# Reshaping a nanobody against a Bradyrhizobium NYN domain

A tryptophan lies on a helix at the site studied here, among charged and aliphatic neighbours. It belongs to the target, an NYN domain-containing protein from Bradyrhizobium, and the binder was a 120-residue nanobody. All structures and outcomes below were computed from predicted interfaces, and none was measured.

Target sequence: MTGRRALFIDGANLDRTARNLGFEIDYKRLLLEFEKSGSIVRSYFYLAIRESAAGDVQRLTDWLEVNRFTVRTKLIRRHEDEGRRSRRSIGIDLAIDALEIAPQLDELFLFSGDGDFRALVEAVQRLGVRVTVVSSLQTTPAMASEELRRQADAFLELATLRNSIQR

Starting nanobody: QVQLQESGGGLVQAGGSLRLSCAASGSFSGYSLTGWYRQAPGKQRELVAAINTDGRTRYANSVKGRFTISRDNAANTVYLQMNSLKPEDTAVYYCNVFELPSLFDIADYWGQGTQVTVSS

The predicted pose of the binder on its target:
Amino acid sequence: MTGRRALFIDGANLDRTARNLGFEIDYKRLLLEFEKSGSIVRSYFYLAIRESAAGDVQRLTDWLEVNRFTVRTKLIRRHEDEGRRSRRSIGIDLAIDALEIAPQLDELFLFSGDGDFRALVEAVQRLGVRVTVVSSLQTTPAMASEELRRQADAFLELATLRNSIQR
Amino acid sequence: QVQLQESGGGLVQAGGSLRLSCAASGSFSGYSLTGWYRQAPGKQRELVAAINTDGRTRYANSVKGRFTISRDNAANTVYLQMNSLKPEDTAVYYCNVFELPSLFDIADYWGQGTQVTVSS
Repeated sequence: MTGRRALFIDGANLDRTARNLGFEIDYKRLLLEFEKSGSIVRSYFYLAIRESAAGDVQRLTDWLEVNRFTVRTKLIRRHEDEGRRSRRSIGIDLAIDALEIAPQLDELFLFSGDGDFRALVEAVQRLGVRVTVVSSLQTTPAMASEELRRQADAFLELATLRNSIQR
Repeated sequence: QVQLQESGGGLVQAGGSLRLSCAASGSFSGYSLTGWYRQAPGKQRELVAAINTDGRTRYANSVKGRFTISRDNAANTVYLQMNSLKPEDTAVYYCNVFELPSLFDIADYWGQGTQVTVSS
């Protein structure tokens, strides 16, 4: 595989998916696993962080950046409505970044099962980019939405990566 | 539980050098980020320099070219060589060990801090 590739990681969604499968992700190993098949132009990591954990955001961001991720964060306030707004906003940040870099890519990996990304996947595909969705059908309930999976060029079941990316 | 012992702070003239040391009570894990943060009065704590177990480093823009972080795994110690010090480097410098077992279950260890004062 010799194309220009990028990873787009919906942090909370991916972490929850792995936990539902019974494991925790080693994000250094995840990056190494995807580098085996070709170069990675950029690895984006998206986090909505609760206000109660805001003191940890700096060092989490520092850890991710030292380990070659480009980090985007949004602070979730304790109020329930603000939490939903912050989650939707981080998805918009992901979509903007993806569309901005897509003309430079051959392949995009979306680490999320959230069906709200279906329209983004279609838009990236129209720019000539193959999209692989990384999520799971083996969780209860299934984390990957049917609409998102059907839209993607390929679907990669997270459970098949367990041995290579688990802690 | 990891205990961190900082040393090497003090008073120095502008243009001078100091070397900070942070000795850990146990081995650094393969998933840790170790480094130095600083806090001047009335300001937020900021990253100065960090190093992971693979030797990858990150520096604040304000210290690039002047400060060097390194680690000695045999001594379980992280060092910060600070050259060409400026009065704006005056702050309490904290050693930190951060471990990321998962995104929402982290371990964070801090030293008590060492004062660095740079006189003009």

Residues are numbered sequentially along each chain, without an antibody numbering scheme. The target's tryptophan, Trp63, shares its helical face with Arg59, Leu60, Asp62, Glu65, Val66 and Asn67. Every swap was made in the binder, within its three variable loops (CDR1 to CDR3), and each design was compared with the current lead, the best sequence up to that point.

## 1. Arginine 58 to lysine, isoleucine 106 to valine

According to the prediction, the variant with arginine 58 to lysine and isoleucine 106 to valine bound better than the starting nanobody. It became the current lead.

In CDR2, Arg58 had rested against the target's Glu65 and Val66. Lysine kept the Val66 contact and formed salt bridges with Asp62 and Glu65. In CDR3, valine met the target's Asp56 as isoleucine had. The new charge pairing was the likelier source of the gain, although neither swap was tested alone.

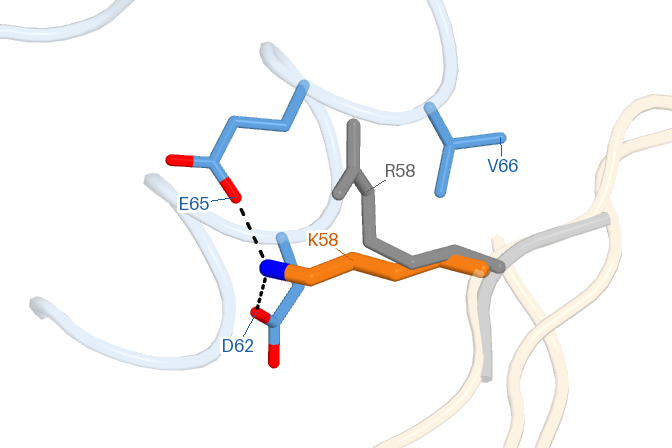
Arginine 58 to lysine beside the target's Asp62, Glu65 and Val66, with the old side chain gray, the new one orange and target residues blue. The close-ups each come from a single predicted structure, whose polar contacts are dashed; the text goes by what most predictions agree on, which may be fewer bonds.

## 2. Proline 101 to arginine

Bearing proline 101 to arginine, the binder was predicted to hold the target more strongly. This design became the current lead, with both earlier swaps retained.

Proline and arginine at this CDR3 position each made a backbone hydrogen bond to the target's Arg167. Elsewhere, the binder's Thr53 lost a hydrogen bond to the target's Lys28. These contacts did not explain the gain, though removing proline's ring may have let the loop settle more comfortably.

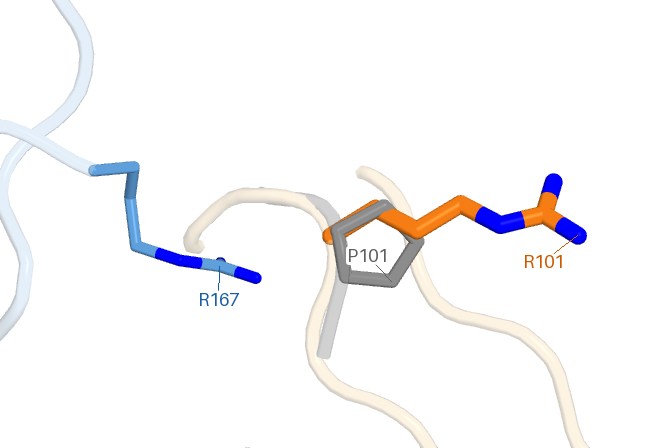
Proline 101 to arginine beside the target's Arg167.

## 3. Threonine 34 to valine, aspartate 105 to serine

Swapping threonine 34 to valine and aspartate 105 to serine left predicted binding about the same, and the current lead stood.

Neither position 34 in CDR1 nor position 105 in CDR3 touched the target consistently, before or after. The binder's Thr53 regained its hydrogen bond to the target's Lys28 without evident benefit.

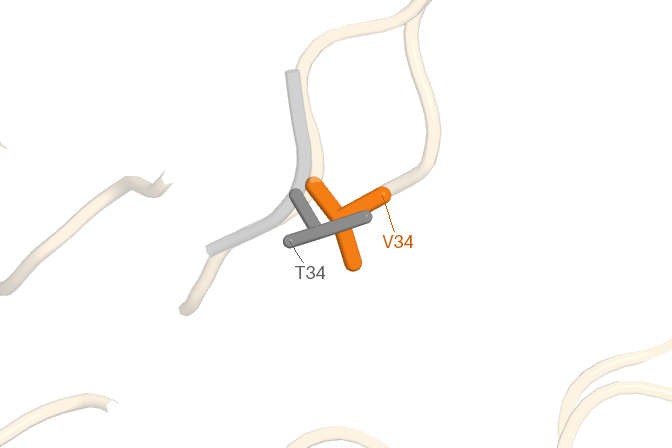
Threonine 34 to valine, with no target residue near enough to be drawn.

## 4. Phenylalanine 98 to tryptophan, leucine 103 to tyrosine

The variant with phenylalanine 98 to tryptophan and leucine 103 to tyrosine was predicted to bind far worse than the current lead, and was set aside.

Both positions lie in CDR3. Trp98 kept phenylalanine's partners on the target: Arg59, Leu60 and Trp63. Tyr103 kept leucine's (Gly11, Asp15, Phe45 and Leu47) and added Ala12. However, the binder's Tyr31 shifted its contacts and its framework Tyr37 parted from Arg59. One or both larger side chains may have crowded a close fit.

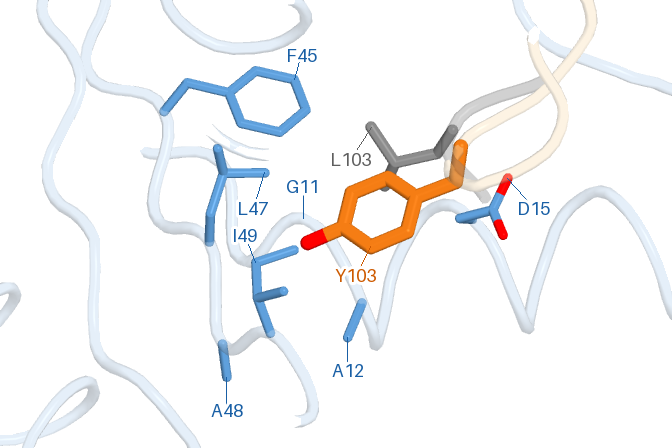
Leucine 103 to tyrosine among target residues including Gly11, Ala12, Asp15, Phe45 and Leu47.

## 5. Leucine 33 to aspartate

With leucine 33 changed to aspartate, the modelled binder held the target far less strongly, so leucine stayed.

This CDR1 leucine had nestled against the target's Asp62, Trp63 and Val66. Aspartate gained a salt bridge with Lys28 and hydrogen bonds to Trp63 and Asn67, but left Asp62 and Val66, and the binder's Tyr31 lost part of its hold. Burying a carboxylate means stripping away its water, and the new bonds apparently could not repay that cost and the lost nonpolar contact.

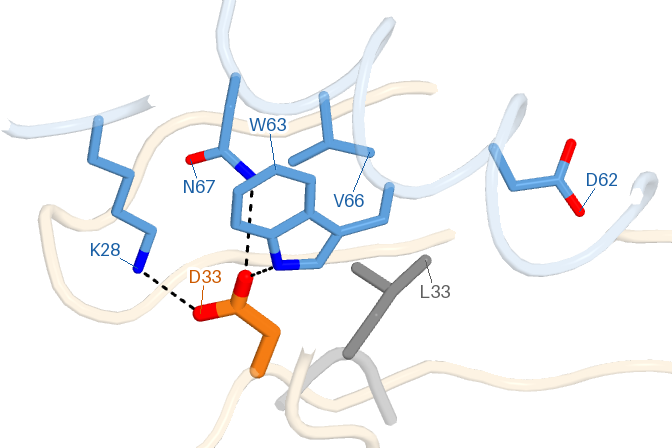
Leucine 33 to aspartate near the target's Lys28, Asp62, Trp63, Val66 and Asn67.

## 6. Phenylalanine 28 to leucine, serine 32 to alanine

Swapping phenylalanine 28 to leucine and serine 32 to alanine gave an about equally good binder in the prediction. Neither swap was kept.

In CDR1, position 28 made no lasting contact with either side chain, and position 32 only grazed the target's Trp63. The binder gained a backbone hydrogen bond from Gly30 to the target's Lys28 and lost the one from Arg101 to Arg167. Both swapped side chains appeared peripheral.

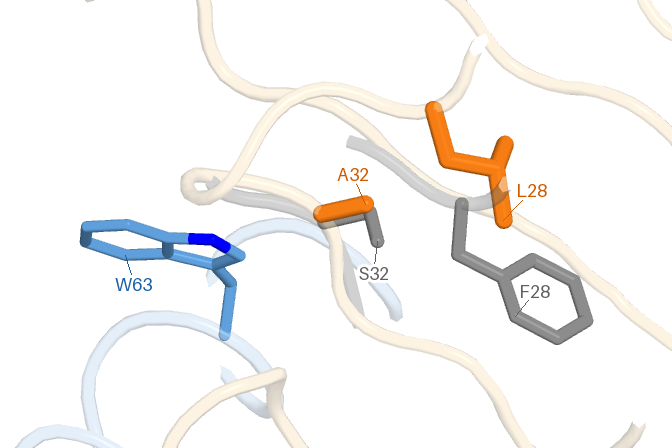
Serine 32 to alanine and phenylalanine 28 to leucine, shown with the target's Trp63.

## 7. Phenylalanine 98 to tryptophan, serine 102 to aspartate

According to the prediction, combining phenylalanine 98 to tryptophan with serine 102 to aspartate made binding far worse. The current lead stood.

In CDR3, Phe98 had lain against the target's Arg59, Leu60 and Trp63, while Ser102 had brushed Glu24. The variant could not be placed reliably, so its contacts were unknown. Aspartate might have repelled Glu24, but Trp98 was shared with design 4 and so drew suspicion.

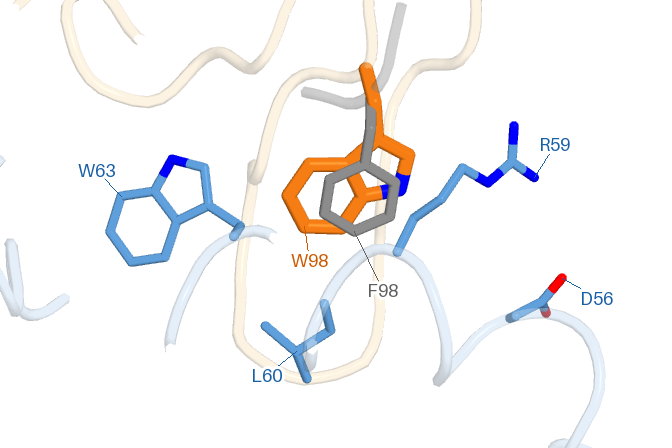
Phenylalanine 98 to tryptophan near the target's Asp56, Arg59, Leu60 and Trp63.

## 8. Tyrosine 31 to tryptophan, aspartate 54 to threonine

Bearing tyrosine 31 to tryptophan and aspartate 54 to threonine, the binder had weaker predicted affinity and did not replace the current lead.

Tyr31 in CDR1 had touched the target's Asp26, Lys28, Trp63 and Arg167 and hydrogen-bonded to the backbone of Tyr27. Tryptophan, lacking the hydroxyl, kept only the Asp26 contact and a backbone hydrogen bond to Trp63. In CDR2, neutral threonine gave up aspartate's salt bridge with the target's Lys28. Either loss could have accounted for the decline.

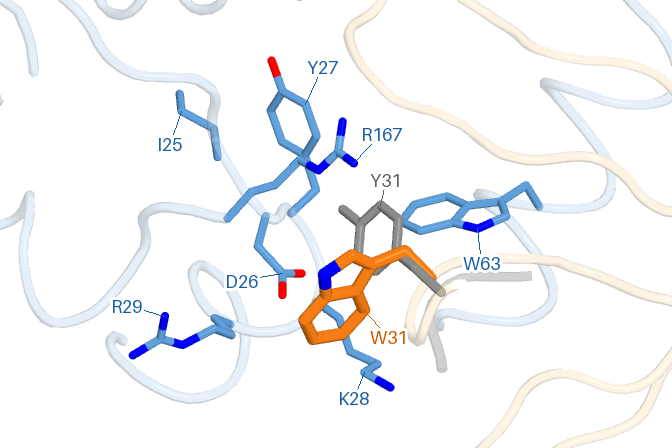
Tyrosine 31 to tryptophan among target residues including Asp26, Tyr27, Lys28, Trp63 and Arg167.

## 9. Phenylalanine 104 to serine

Swapping phenylalanine 104 to serine left the binder about as good in the prediction, and the current lead was retained.

The CDR3 ring had leaned on the target's Ala12 and Asp15, whereas serine hydrogen-bonded to Arg19. Either the ring contributed little or the polar contact made up for it.

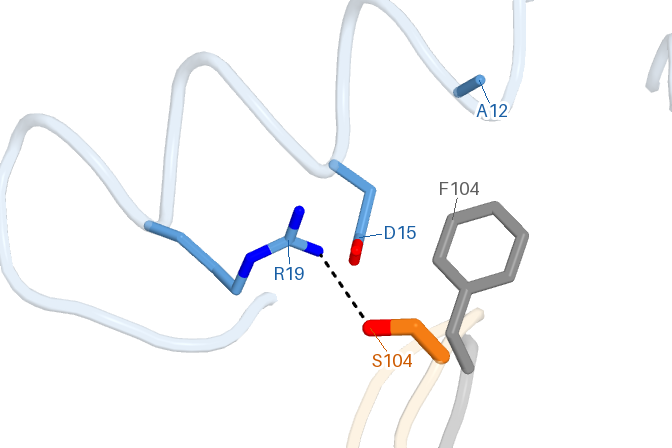
Phenylalanine 104 to serine beside the target's Ala12, Asp15 and Arg19.

## 10. Phenylalanine 28 to isoleucine, phenylalanine 104 to glutamate

The variant with phenylalanine 28 to isoleucine and phenylalanine 104 to glutamate was predicted to bind much like the current lead, which stayed in place.

Position 28 again had no regular partner. Glu104 exchanged the ring's contacts with the target's Ala12 and Asp15 for a salt bridge with Arg19. Ion pairs exposed to water often yield little net gain, which may have been the case here.

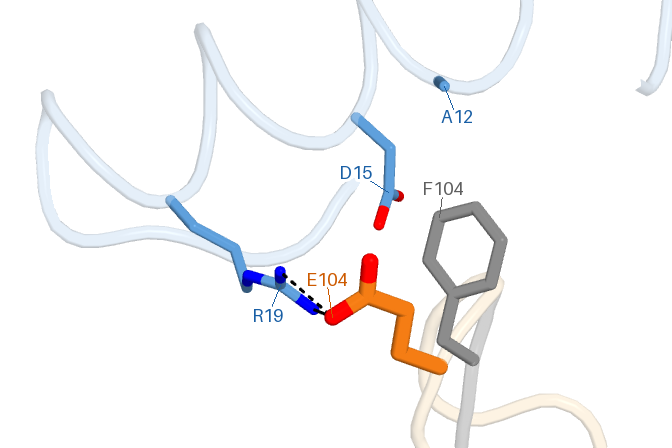
Phenylalanine 104 to glutamate beside the target's Ala12, Asp15 and Arg19.

## 11. Lysine 58 to phenylalanine, phenylalanine 104 to tryptophan

Bearing lysine 58 to phenylalanine and phenylalanine 104 to tryptophan, the binder was expected to bind less strongly. Both swaps were dropped.

Phe58 lost lysine's salt bridges with the target's Asp62 and Glu65 and only skimmed Val66. Trp104 kept Ala12 but lost Asp15. Since position 104 had tolerated very different residues, the missing charge at 58 was the more plausible cause.

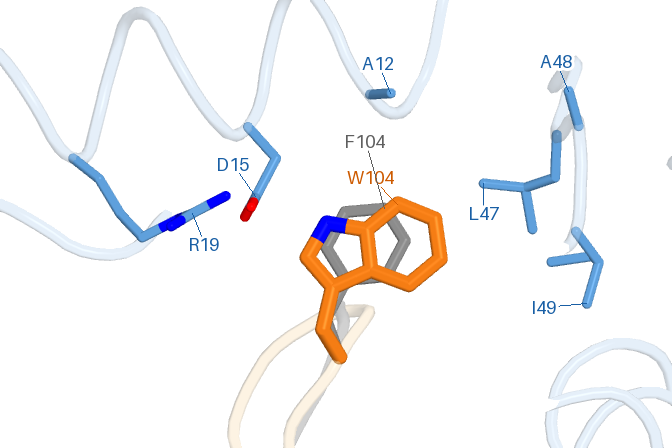
Phenylalanine 104 to tryptophan near target residues including Ala12, Asp15 and Arg19.

## 12. Aspartate 54 to serine, asparagine 96 to aspartate

Swapping aspartate 54 to serine and asparagine 96 to aspartate produced a weaker predicted binder, leaving the current lead unchanged.

Short, uncharged serine scarcely reached the target's Lys28, and the salt bridge disappeared. At the base of CDR3, Asp96 remained as marginal to the target's Arg59 as asparagine had been. As in design 8, suspicion fell on the lost charge at 54.

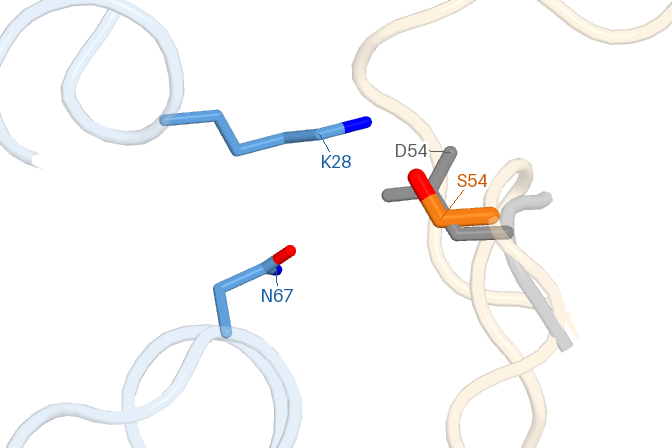
Aspartate 54 to serine near the target's Lys28 and Asn67.

## 13. Asparagine 52 to serine, aspartate 108 to tyrosine

According to the prediction, the variant with asparagine 52 to serine and aspartate 108 to tyrosine bound far worse, and it was discarded.

In CDR2, serine lost asparagine's hydrogen bond to the target's Asn67 and most of its contact with Val66. In CDR3, tyrosine replaced an unfavorable approach to the target's Asp56 with a hydrogen bond and still lay against Arg59, but forfeited the salt bridge to it. The binder's Tyr31 also loosened. Relieving the repulsion apparently could not offset these combined losses.

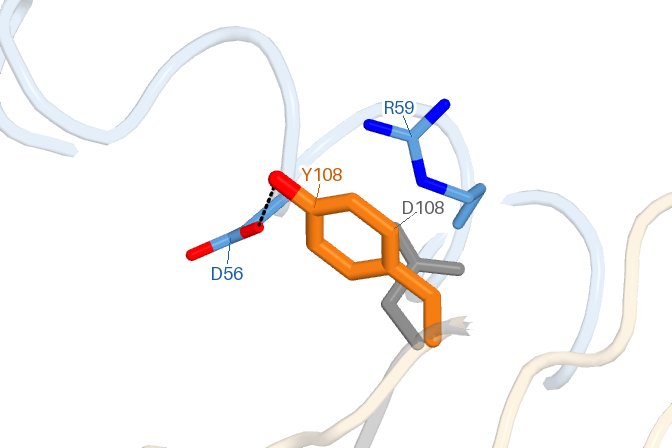
Aspartate 108 to tyrosine beside the target's Asp56 and Arg59.

## 14. Aspartate 54 to phenylalanine

Bearing aspartate 54 to phenylalanine, the binder held the target less strongly in the model, so aspartate stayed.

The ring lay against the target's Lys28 but could not form a salt bridge, and the binder's Tyr31 lost contacts with Tyr27 and Trp63. This lone swap supported the inference from designs 8 and 12 that position 54 benefited from a negative charge.

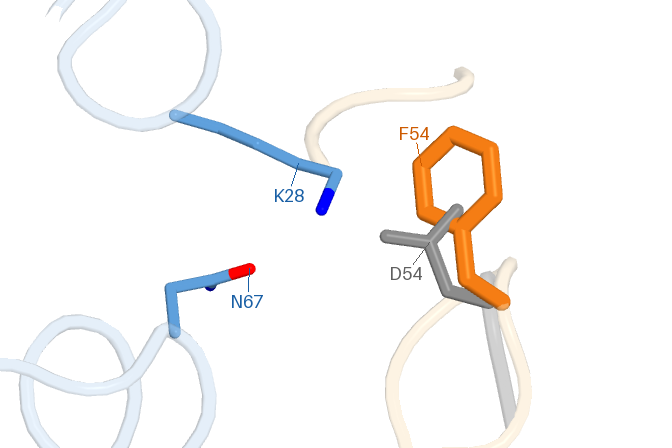
Aspartate 54 to phenylalanine near the target's Lys28 and Asn67.

## 15. Phenylalanine 98 to glycine

Swapping phenylalanine 98 to glycine left a far weaker predicted binder, and the current lead stood.

Without a side chain, position 98 lost the target's Arg59, Leu60 and Trp63. The binder's Val106 picked up Leu60, but this was not enough. With the tryptophan designs, the result suggested a hydrophobic space that suited phenylalanine's size and shape.

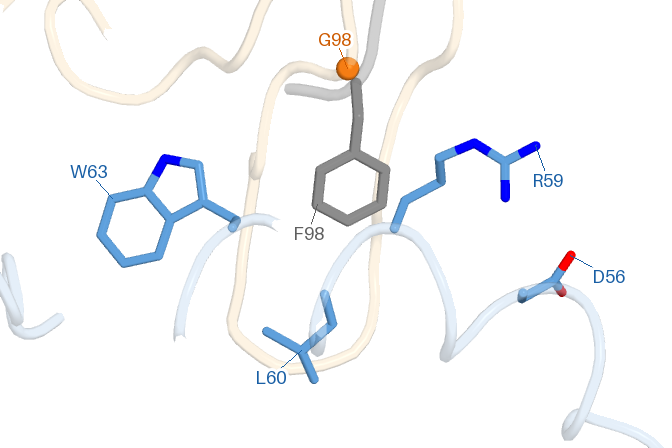
Phenylalanine 98 to glycine near the target's Asp56, Arg59, Leu60 and Trp63.

## 16. Asparagine 52 to phenylalanine, phenylalanine 98 to glycine

The variant with asparagine 52 to phenylalanine and phenylalanine 98 to glycine was predicted to bind far worse, and was not kept.

No dependable arrangement of the complex emerged. The swaps removed the side chain that had met the target's Val66 and Asn67, along with the ring against Trp63. Gly98 had been very damaging alone, so little could be concluded about Phe52.

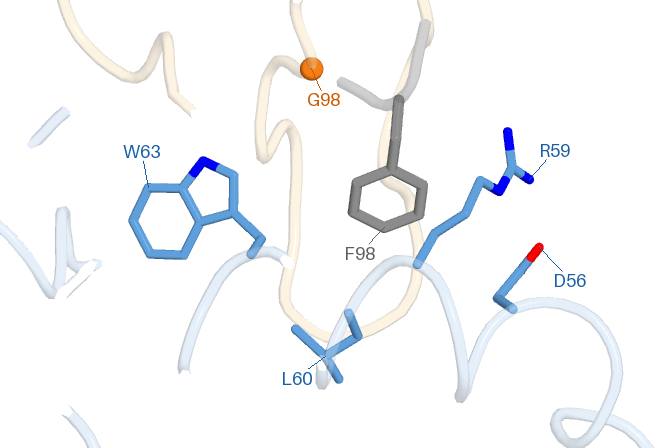
Phenylalanine 98 to glycine, shown with the target's Asp56, Arg59, Leu60 and Trp63.

## What this target wants from a binder

The best design overall was design 2, carrying arginine 58 to lysine, isoleucine 106 to valine and proline 101 to arginine. It was predicted to bind far better than the starting nanobody, with a confidently modelled interface.

Final nanobody: QVQLQESGGGLVQAGGSLRLSCAASGSFSGYSLTGWYRQAPGKQRELVAAINTDGRTKYANSVKGRFTISRDNAANTVYLQMNSLKPEDTAVYYCNVFELRSLFDVADYWGQGTQVTVSS

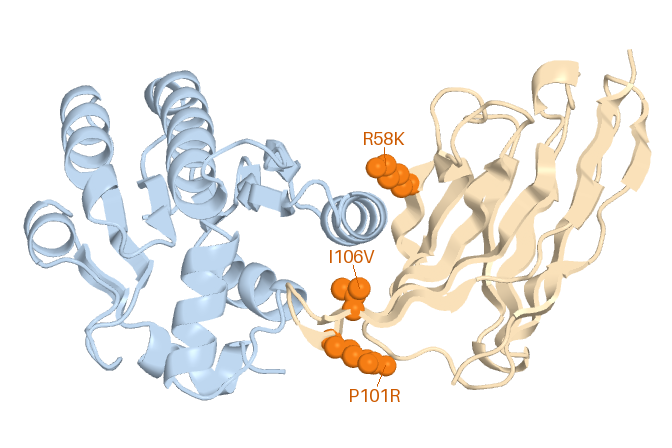
The whole final complex, with the target pale blue, the binder pale orange and the side chains that differ from the start as orange spheres.

The predictions favored a close-fitting hydrophobic core around the target's Trp63. Single swaps supported the binder's Leu33 and Phe98, while Tyr31 and the untested Leu100 completed the cluster. Nearby, the binder's Leu103 reached the target's Phe45 and Leu47.

Around that core, the predictions favored complementary charges: aspartate at binder position 54 for the target's Lys28 and, on evidence from paired swaps, lysine at 58 for Asp62 and Glu65 and aspartate at 108 for Arg59. Asparagine at 52 suited the target's Val66 and Asn67, though it too was never tested alone. Arginine was preferred to proline at 101, for reasons the contacts did not reveal. Binder positions 28, 32, 34, 104 and 105 appeared tolerant.

The predictions argued against placing a carboxylate at 33, removing the charge at 54 or emptying position 98, and more tentatively against enlarging 98 or 103. New polar bonds did not appear to compensate for a disturbed core.